# Minibinder mutations against a Maridesulfovibrio STAS domain-containing protein

Target, a STAS domain-containing protein from Maridesulfovibrio (possibly one domain of it): MSVQKNGAEQGIDHVVDYVVEAPFDLIVREKGDFTVFAPKGRLNNATRALFKDRLYDAAEEPGCRIIFNLRFVDSIDSVGLGTLISAHKKAVEKGGMIVYTEMNERIFKTMKMLYMDRFLNMASDMKEAVEMMSS

Starting design, an 81-residue minibinder: SEEEEERPRSILKVLLGLVELAFAIGKGGEAIDIFLKFLRAQKNSKNIIVSDDDGSQSMELDPSISKEELEKRVKEFMKKQ

Folding the sequences together gives this model.
Amino acid sequence: MSVQKNGAEQGIDHVVDYVVEAPFDLIVREKGDFTVFAPKGRLNNATRALFKDRLYDAAEEPGCRIIFNLRFVDSIDSVGLGTLISAHKKAVEKGGMIVYTEMNERIFKTMKMLYMDRFLNMASDMKEAVEMMSS
Amino acid sequence: SEEEEERPRSILKVLLGLVELAFAIGKGGEAIDIFLKFLRAQKNSKNIIVSDDDGSQSMELDPSISKEELEKRVKEFMKKQ
Repeated sequence: MSVQKNGAEQGIDHVVDYVVEAPFDLIVREKGDFTVFAPKGRLNNATRALFKDRLYDAAEEPGCRIIFNLRFVDSIDSVGLGTLISAHKKAVEKGGMIVYTEMNERIFKTMKMLYMDRFLNMASDMKEAVEMMSS
Repeated sequence: SEEEEERPRSILKVLLGLVELAFAIGKGGEAIDIFLKFLRAQKNSKNIIVSDDDGSQSMELDPSISKEELEKRVKEFMKKQ
């Protein structure tokens, strides 16, 4: 949700302006041989449409190398998790890979509880993720 | 209740996707074991319906299903994609 310009002294406008949806943003950058996805906000049913198509398109490029950086992701639900799993499957089927990195402790524990760490490529930081990509 | 049914379906749908990925990377058996662990934790009396992302396929699973039969059902499910 964008911040509205506010030059008025009217308190009612300020109250309404503070009731906004949680912001979501997606940064995608090409870095050498790999693409970095850095979403900000929540990965769930409400935001899936804002990141899925871009991620799936990148994952379907033959031999893709994607780093999905979760540093600025606050939370993820089953829809978000399913989308990440589907993206990784698409990448593997085309001879590529995705590395997921920098998730917060709550997200990391959720992924481990569902045993996702046994099947996804997970790195602690960008340096490790880049090393995993360098084959 | 619907809430009880919805929560297990959400987890199992994630795990089905994980099983499909796992077969693509040679870890299918391990993923089947994990799926069974969660399926059998469902102590409700009804079978559970699990579908793919777009709902074009589904399968109905008895929580008491054997590992061998589940693996067969999942492989058949994957072939129809």

The site was a largely helical face of the target. The binder's first helix lay against target Ser78, Leu81, Ile85, His88, Lys89, Val92, Met116 and Phe119. Its second helix covered target Leu114, Tyr115, Arg118 and Phe119, and a binder loop reached target Ser86.

Every structure and binding outcome here was computed, with nothing measured experimentally. All mutations were in the binder, and each step was compared with the baseline, the best design up to that point.

Step 1. In p.Arg7Leu + p.Ala24Val + p.Asp53Glu, the replaced Arg7 had no steady target contact, Ala24 grazed target Val92, and the loop residue Asp53 hydrogen-bonded to target Ser86. The variant was expected to be a stronger binder and became the baseline, with all three mutations retained. Val24 packed against target Lys89, Val92 and Glu93. Glu53 formed a salt bridge with target Arg48 and hydrogen bonds to Tyr56, Thr83 and Ser86, while Leu7 stayed off the target. Valine's extra bulk and glutamate's longer reach were both plausible contributors, though neither was tested alone.

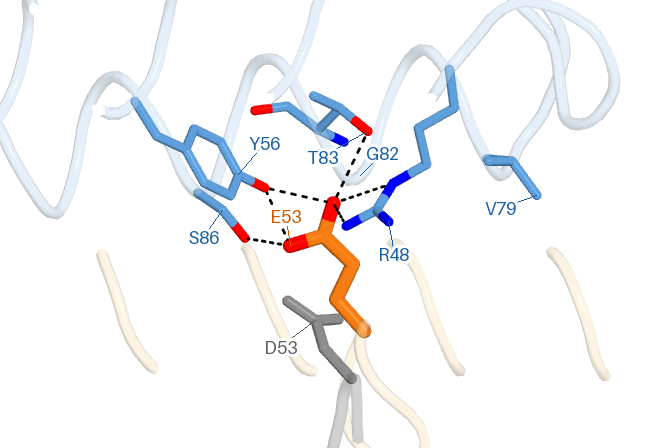
Binder p.Asp53Glu near target Arg48, Tyr56, Thr83 and Ser86, with the old side chain gray, the new one orange and target residues blue. Each close-up shows one of several predicted models, with close polar atoms joined by dashes; the description keeps to bonds found in a majority of the models.

Step 2. Before p.Leu21Phe + p.Lys27Tyr + p.Ala31Gly, all three binder residues touched target Phe119. Leu21 also packed against Ile85, His88 and Lys89, and Lys27 hydrogen-bonded to the Arg118 backbone. The combination was expected to reduce affinity sharply. No reliable bound arrangement emerged, so new contacts could not be read. The aromatic rings may have crowded this patch, and glycine may have loosened the second helix.

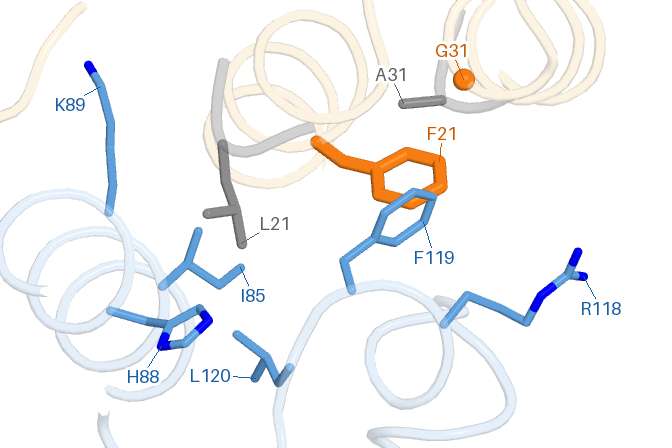
Binder p.Leu21Phe and p.Ala31Gly, overlaid on the baseline pose, near target Ile85, His88, Lys89 and Phe119.

Step 3. The mutations p.Ile11Thr + p.Glu20Pro + p.Ala22Met all fell in the first helix. Ile11 had packed against target Leu114, Glu20 had formed a salt bridge with Lys89, and Ala22 had touched Phe119. A much weaker binder was expected, and the model could not place it with confidence. Proline in mid-helix, unable to donate a backbone hydrogen bond, was a likely cause, although threonine's polarity or methionine's size could also have hurt.

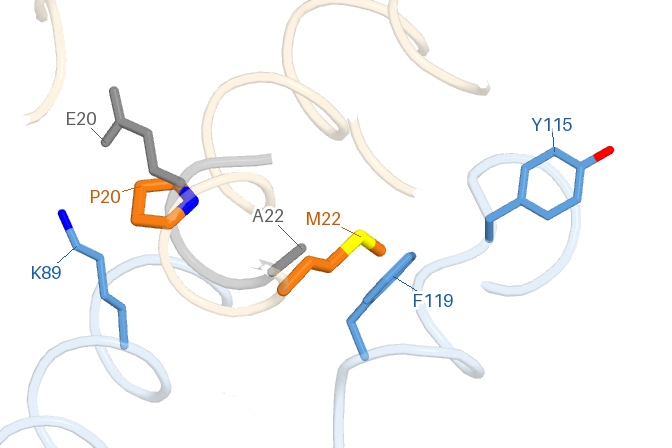
Binder p.Ala22Met and p.Glu20Pro, overlaid on the baseline pose, near target Lys89, Tyr115 and Phe119.

Step 4. With p.Ser10Pro + p.Val14Ala + p.Glu53Tyr, the affected contacts were Ser10's light touch on target Ser78, Val14's packing on Ser78 and Leu81, and Glu53's polar network around Arg48. These mutations were expected to reduce affinity. Pro10 made a backbone hydrogen bond to Ser78, and Ala14 only skimmed the target. Tyr53 hydrogen-bonded to the Ser78 backbone and lay against Val79 and Gly82. Those contacts probably did not make up for the missing salt bridge and thinner packing.

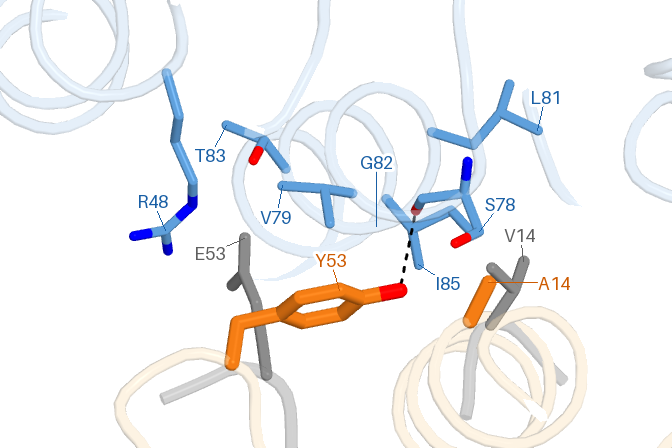
Binder p.Glu53Tyr and p.Val14Ala near target Arg48, Ser78, Val79, Leu81 and Gly82.

Step 5. The set p.Glu20Gln + p.Ile25Met + p.Glu30Asp altered Glu20, paired with target Lys89; Ile25, packed on Val92 and Phe119; and Glu30, paired with Arg118 and touching Phe119. Expected affinity was essentially unchanged, and the baseline stood. Gln20 still leaned on Lys89 and Met25 on Phe119, but Asp30 had no steady contact and binder Lys27 lost its hydrogen bond. The vanished salt bridges may have been worth little, as is common when water competes for surface charges.

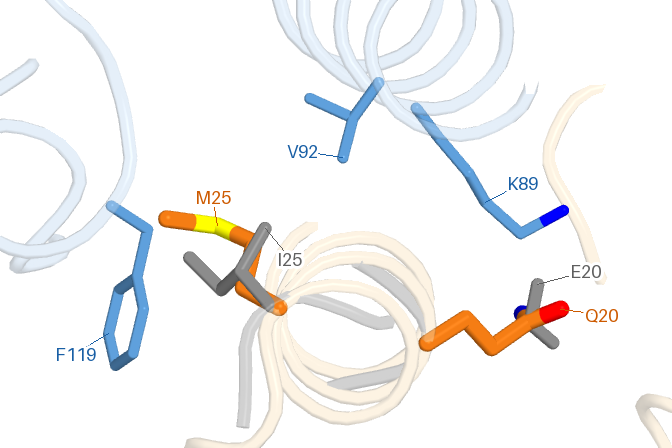
Binder p.Ile25Met and p.Glu20Gln near target Lys89, Val92 and Phe119.

Step 6. In p.Glu30His + p.Glu53Thr + p.Asp54Pro, Glu30 had been paired with target Arg118 and Glu53 with Arg48, whereas Asp54 had no lasting contact. The result was expected to be a weaker binder. None of the new residues engaged the target steadily, and binder Glu20 stopped packing on Lys89. Since step 5 had tolerated losing Glu30's contacts, suspicion fell on the loop, where threonine was short and uncharged and proline restricted the backbone.

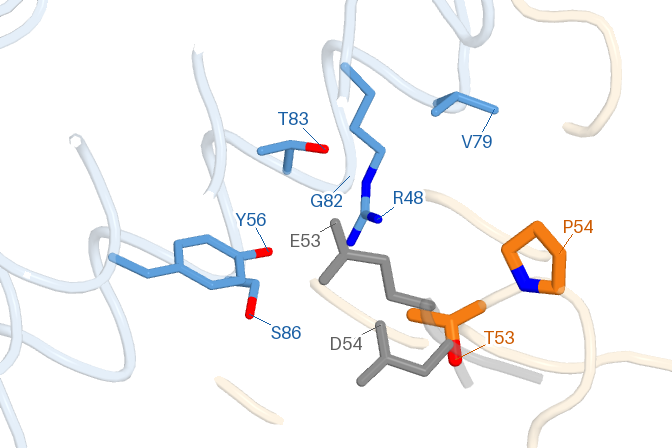
Binder p.Glu53Thr and p.Asp54Pro near target Arg48, Tyr56, Thr83 and Ser86.

Step 7. The pair p.Leu15Tyr + p.Gly17Ser enlarged first-helix residues that had only brushed target Leu114 and Ile85, respectively. It was expected to reduce affinity. Tyr15 packed on Leu114 and Ser17 on Ile85, but binder Glu20 lost its salt bridge, and Glu53 lost its packing on Arg48 and hydrogen bond to Thr83. The added bulk may have shifted how the binder sat.

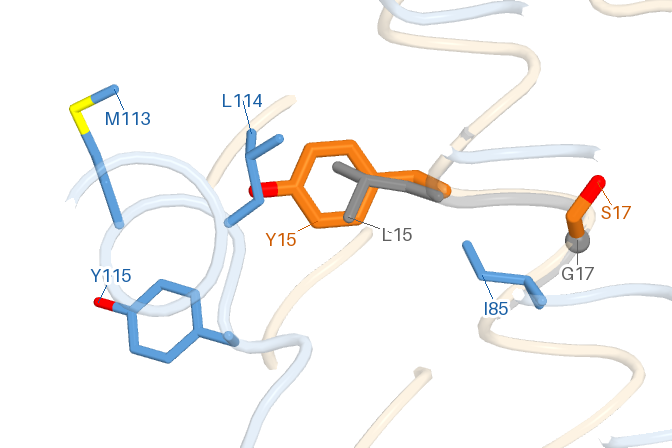
Binder p.Leu15Tyr and p.Gly17Ser near target Ile85, Met113, Leu114 and Tyr115.

Step 8. For p.Ser10Glu + p.Gln42Asn, Ser10 had been in faint contact with target Ser78, and the loop residue Gln42 had no steady partner. The variant was expected to bind about as well as the baseline and was not adopted. Glu10 hydrogen-bonded to Ser78, while Asn42 stayed clear. A bond at the rim of the site probably gained little over bonding to water.

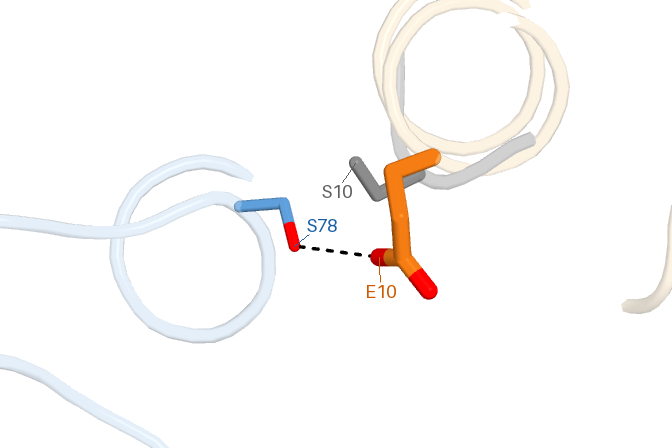
Binder p.Ser10Glu beside target Ser78.

Step 9. The combination p.Leu15Tyr + p.Asp52Ser replaced Leu15, which grazed target Leu114, and Asp52, a loop residue without a steady target contact. A weaker binder was expected. Tyr15 again packed on Leu114 and Ser52 stayed off the target, while binder Glu20 and Glu53 lost their packing on Lys89 and Arg48. The resemblance to step 7 suggested that the tyrosine gained a local contact at the expense of the wider fit.

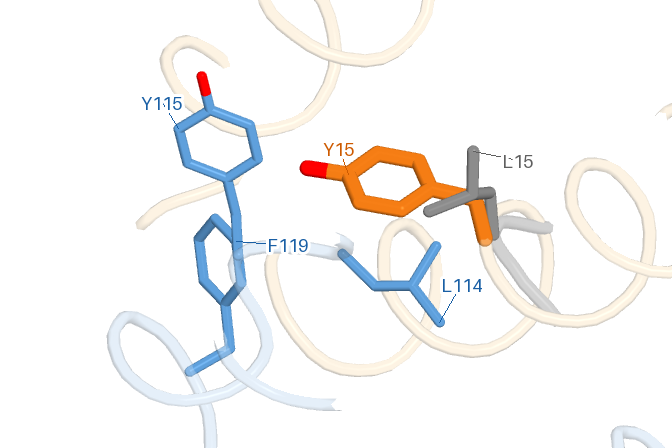
Binder p.Leu15Tyr near target Leu114, Tyr115 and Phe119.

Step 10. Ahead of p.Leu15Asn + p.Ile34Val, Leu15 lightly touched target Leu114, and Ile34 in the second helix packed against Tyr115 and Phe119. These mutations were expected to reduce affinity greatly, and no dependable pose was obtained. Both removed nonpolar surface and introduced residues less suited to a helix, which could have undermined the binder's fold as well as its cover of the aromatic patch.

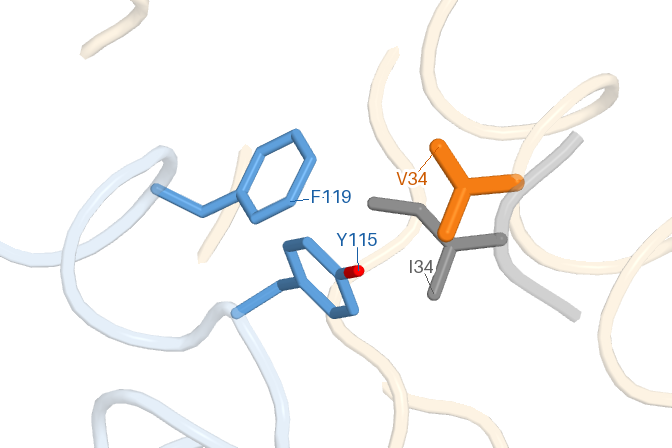
Binder p.Ile34Val, overlaid on the baseline pose, near target Tyr115 and Phe119.

Step 11. The mutations p.Val24Gln + p.Ala31Phe + p.Glu53Tyr involved Val24, set against target Lys89, Val92 and Glu93; Ala31, against Phe119; and Glu53, paired with Arg48. The design was expected to be a far weaker binder. Gln24 retained only Val92, Phe31 packed on Phe119, and Tyr53 hardly reached Val79. Binder Leu7 gained contact with Met113, Leu21 left Ile85, and Glu30 moved its packing from Phe119 to Arg118. The ring at position 31 may have displaced the helices, compounding the loss of the contacts gained in step 1.

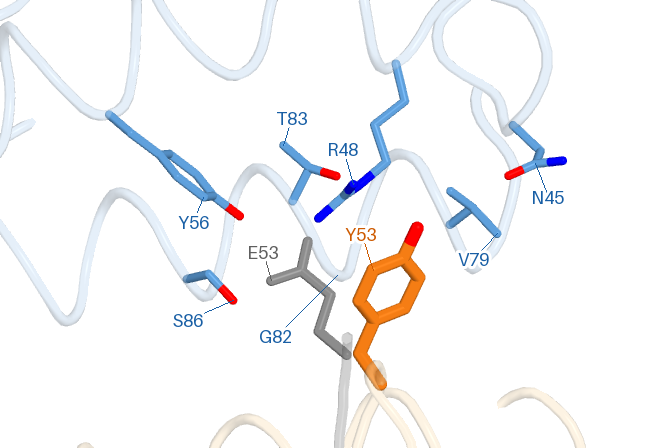
Binder p.Glu53Tyr near target Arg48, Tyr56, Val79 and Ser86.

Step 12. In p.Val14Leu + p.Gly17Glu + p.Glu30Gln, Val14 had packed on target Ser78 and Leu81, Gly17 had skimmed Ile85, and Glu30 had met Arg118 and Phe119. The change was expected to reduce affinity. Leu14 extended its packing to Ile85, Glu17 grazed Ile85 and Ser86, and Gln30 kept only Phe119. Binder Glu20 lost its packing on Lys89, and Glu53 its bond to Thr83. As in step 7, a side chain at position 17 may have hindered close approach, here also bringing charge beside nonpolar Ile85.

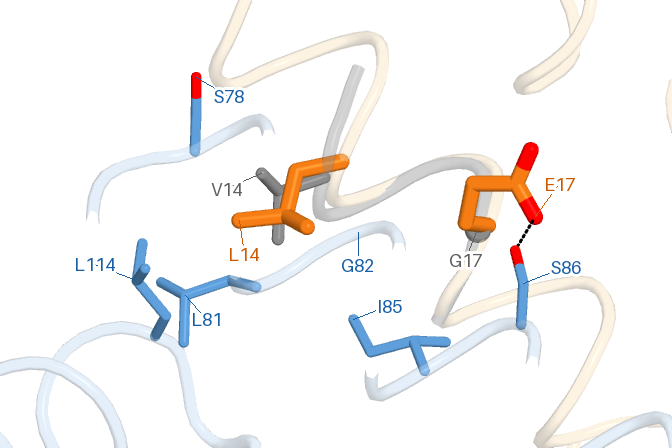
Binder p.Val14Leu and p.Gly17Glu near target Ser78, Leu81, Ile85 and Ser86.

Step 13. The set p.Ala31Ser + p.Glu53Leu + p.Asp54Asn replaced Ala31 on target Phe119, Glu53 in its network around Arg48, and Asp54, which had no steady contact. Expected affinity fell steeply, with no trustworthy placement of the binder. Leucine could form neither a salt bridge nor side-chain hydrogen bonds, and serine put a hydroxyl where a methyl group had met an aromatic ring. Either mismatch could have contributed.

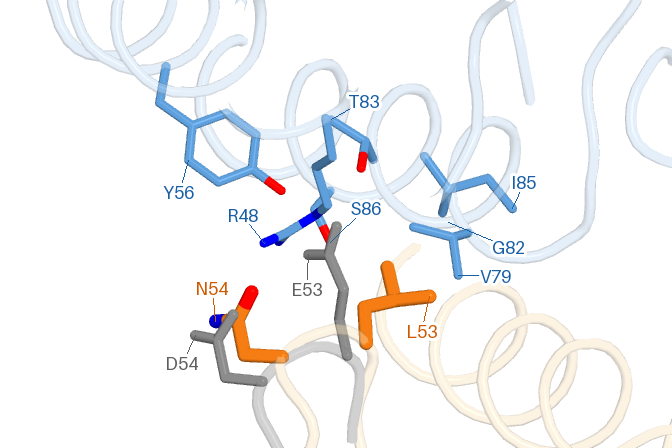
Binder p.Glu53Leu and p.Asp54Asn, overlaid on the baseline pose, near target Arg48, Tyr56, Thr83 and Ser86.

Step 14. All of p.Ala31Met + p.Ile34Phe + p.Lys37Ile lay in the second helix, where Ala31 touched target Phe119, Ile34 packed on Tyr115 and Phe119, and Lys37 hydrogen-bonded to Tyr115. This variant was expected to be a weaker binder. Met31 additionally reached Tyr115 and Phe34 reached Arg118, but Ile37 made no steady contact. Binder Lys27 lost its hydrogen bond and Phe38 its packing on Tyr115, suggesting that the larger side chains pushed their neighbors away from the target.

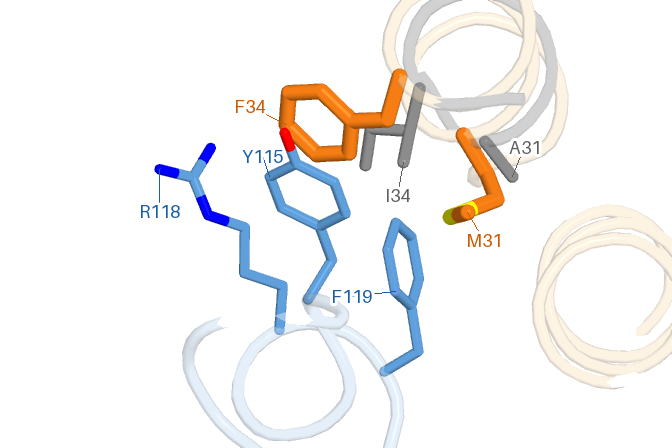
Binder p.Ile34Phe and p.Ala31Met near target Tyr115, Arg118 and Phe119.

Step 15. With p.Ser10Glu + p.Glu20Gly, the outgoing residues were Ser10, just touching target Ser78, and Glu20, packed and charge-paired with Lys89. No real change in affinity was expected, so the baseline remained. Glu10 again hydrogen-bonded to Ser78, and Gly20 scarcely met Lys89. Together with step 5, this suggested that Glu20's side chain was dispensable, and that any harm from proline in step 3 came through the backbone.

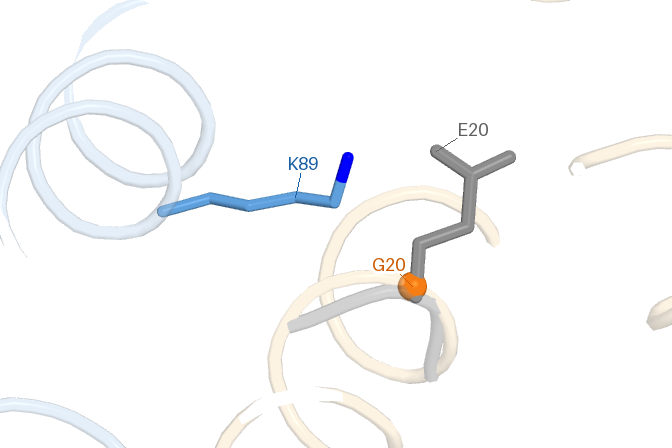
Binder p.Glu20Gly beside target Lys89.

Step 16. The pair p.Pro8Ala + p.Asp52Ser changed a first-helix residue and a loop residue, neither in steady contact with the target. It was expected to enhance affinity, and both mutations entered the baseline. Neither new residue engaged the target. Binder Glu53 kept its salt bridge and now packed on Ser86, but lost its packing on Arg48 and hydrogen bonds to Thr83 and Ser86. The contacts did not explain the gain; alanine may have steadied the helix, or serine relaxed the loop. Ser52's presence here also pointed toward Tyr15 as the problem in step 9.

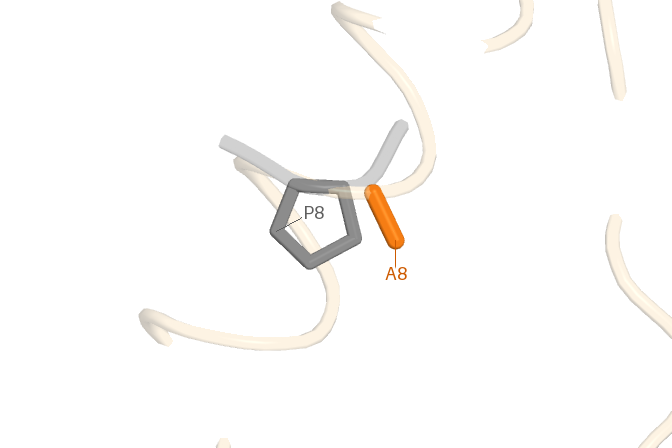
Binder p.Pro8Ala, with no target residue close enough to be drawn.

Step 17. In p.Lys13Tyr + p.Leu15Tyr + p.Gly17Ser, Lys13 had no steady target contact, while Leu15 and Gly17 brushed target Leu114 and Ile85. The design was expected to be a much weaker binder than the new baseline. Tyr13 packed on Ser78 and Gly82, Tyr15 on Leu114, and Ser17 on Ile85. However, binder Lys37 and Phe38 both lost Tyr115, and Glu53 traded packing on Ser86 for Arg48. Extra bulk along the first helix may have tipped the second away.

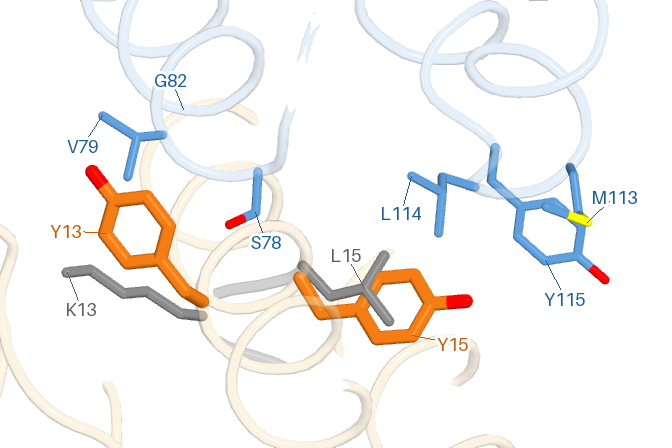
Binder p.Lys13Tyr and p.Leu15Tyr near target Ser78, Gly82, Leu114 and Tyr115.

Step 18. The mutations p.Ser10Glu + p.Leu15Tyr replaced residues lightly touching target Ser78 and Leu114, respectively. They were expected to reduce affinity substantially. Glu10 only grazed Ser78 and Tyr15 packed on Leu114, while binder Val14, Glu20 and Glu53 lost their packing on Leu81, Lys89 and Ser86. Glu10 had been tolerated on the earlier baseline, so the tyrosine was again the likelier cause.

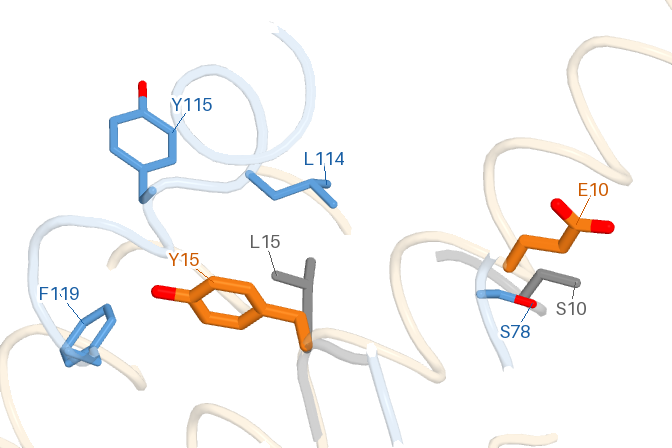
Binder p.Leu15Tyr and p.Ser10Glu near target Ser78, Leu114, Tyr115 and Phe119.

The best design came from step 16 and carried p.Arg7Leu + p.Pro8Ala + p.Ala24Val + p.Asp52Ser + p.Asp53Glu. It had a confidently modelled interface and was expected to be a far stronger binder than the starting design.

Final design: SEEEEELARSILKVLLGLVELAFVIGKGGEAIDIFLKFLRAQKNSKNIIVSSEDGSQSMELDPSISKEELEKRVKEFMKKQ

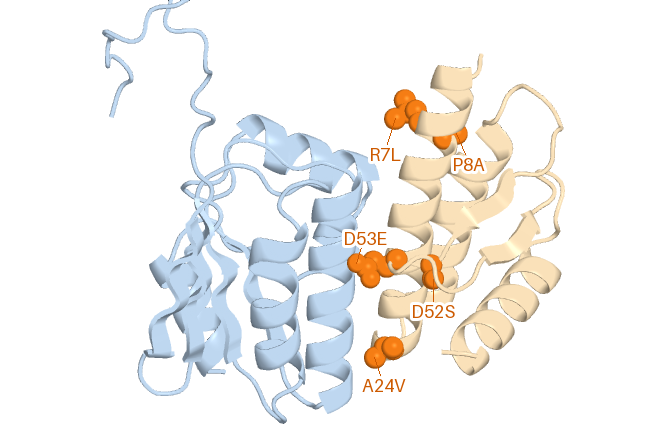
The whole final complex, with the target pale blue, the binder pale orange and side chains differing from the start shown as orange spheres.

The predictions favored a close, mostly nonpolar fit around target Phe119, Tyr115 and Ile85. Binder Leu18, Leu21, Ile25 and Ile34 supplied medium-sized aliphatic side chains, with small alanines at 22 and 31. Val14 covered target Leu81, Val24 covered Lys89, Val92 and Glu93, and Phe38 and Lys37 met Tyr115 through packing and a hydrogen bond. The favored charged contact was binder Glu53, long enough to reach target Arg48 and Tyr56; every variant replacing it was predicted to bind more weakly. Binder positions 20 and 30 could give up their salt bridges.

The predictions disfavored tyrosine at binder position 15, enlargement of Gly17, replacement of Ala31 or Ile34, and proline in the middle of a helix. Because mutations always came in groups, each of these preferences remained an inference. Overall, the models favored modest extensions toward nearby partners over bulky residues that added a contact while disturbing others.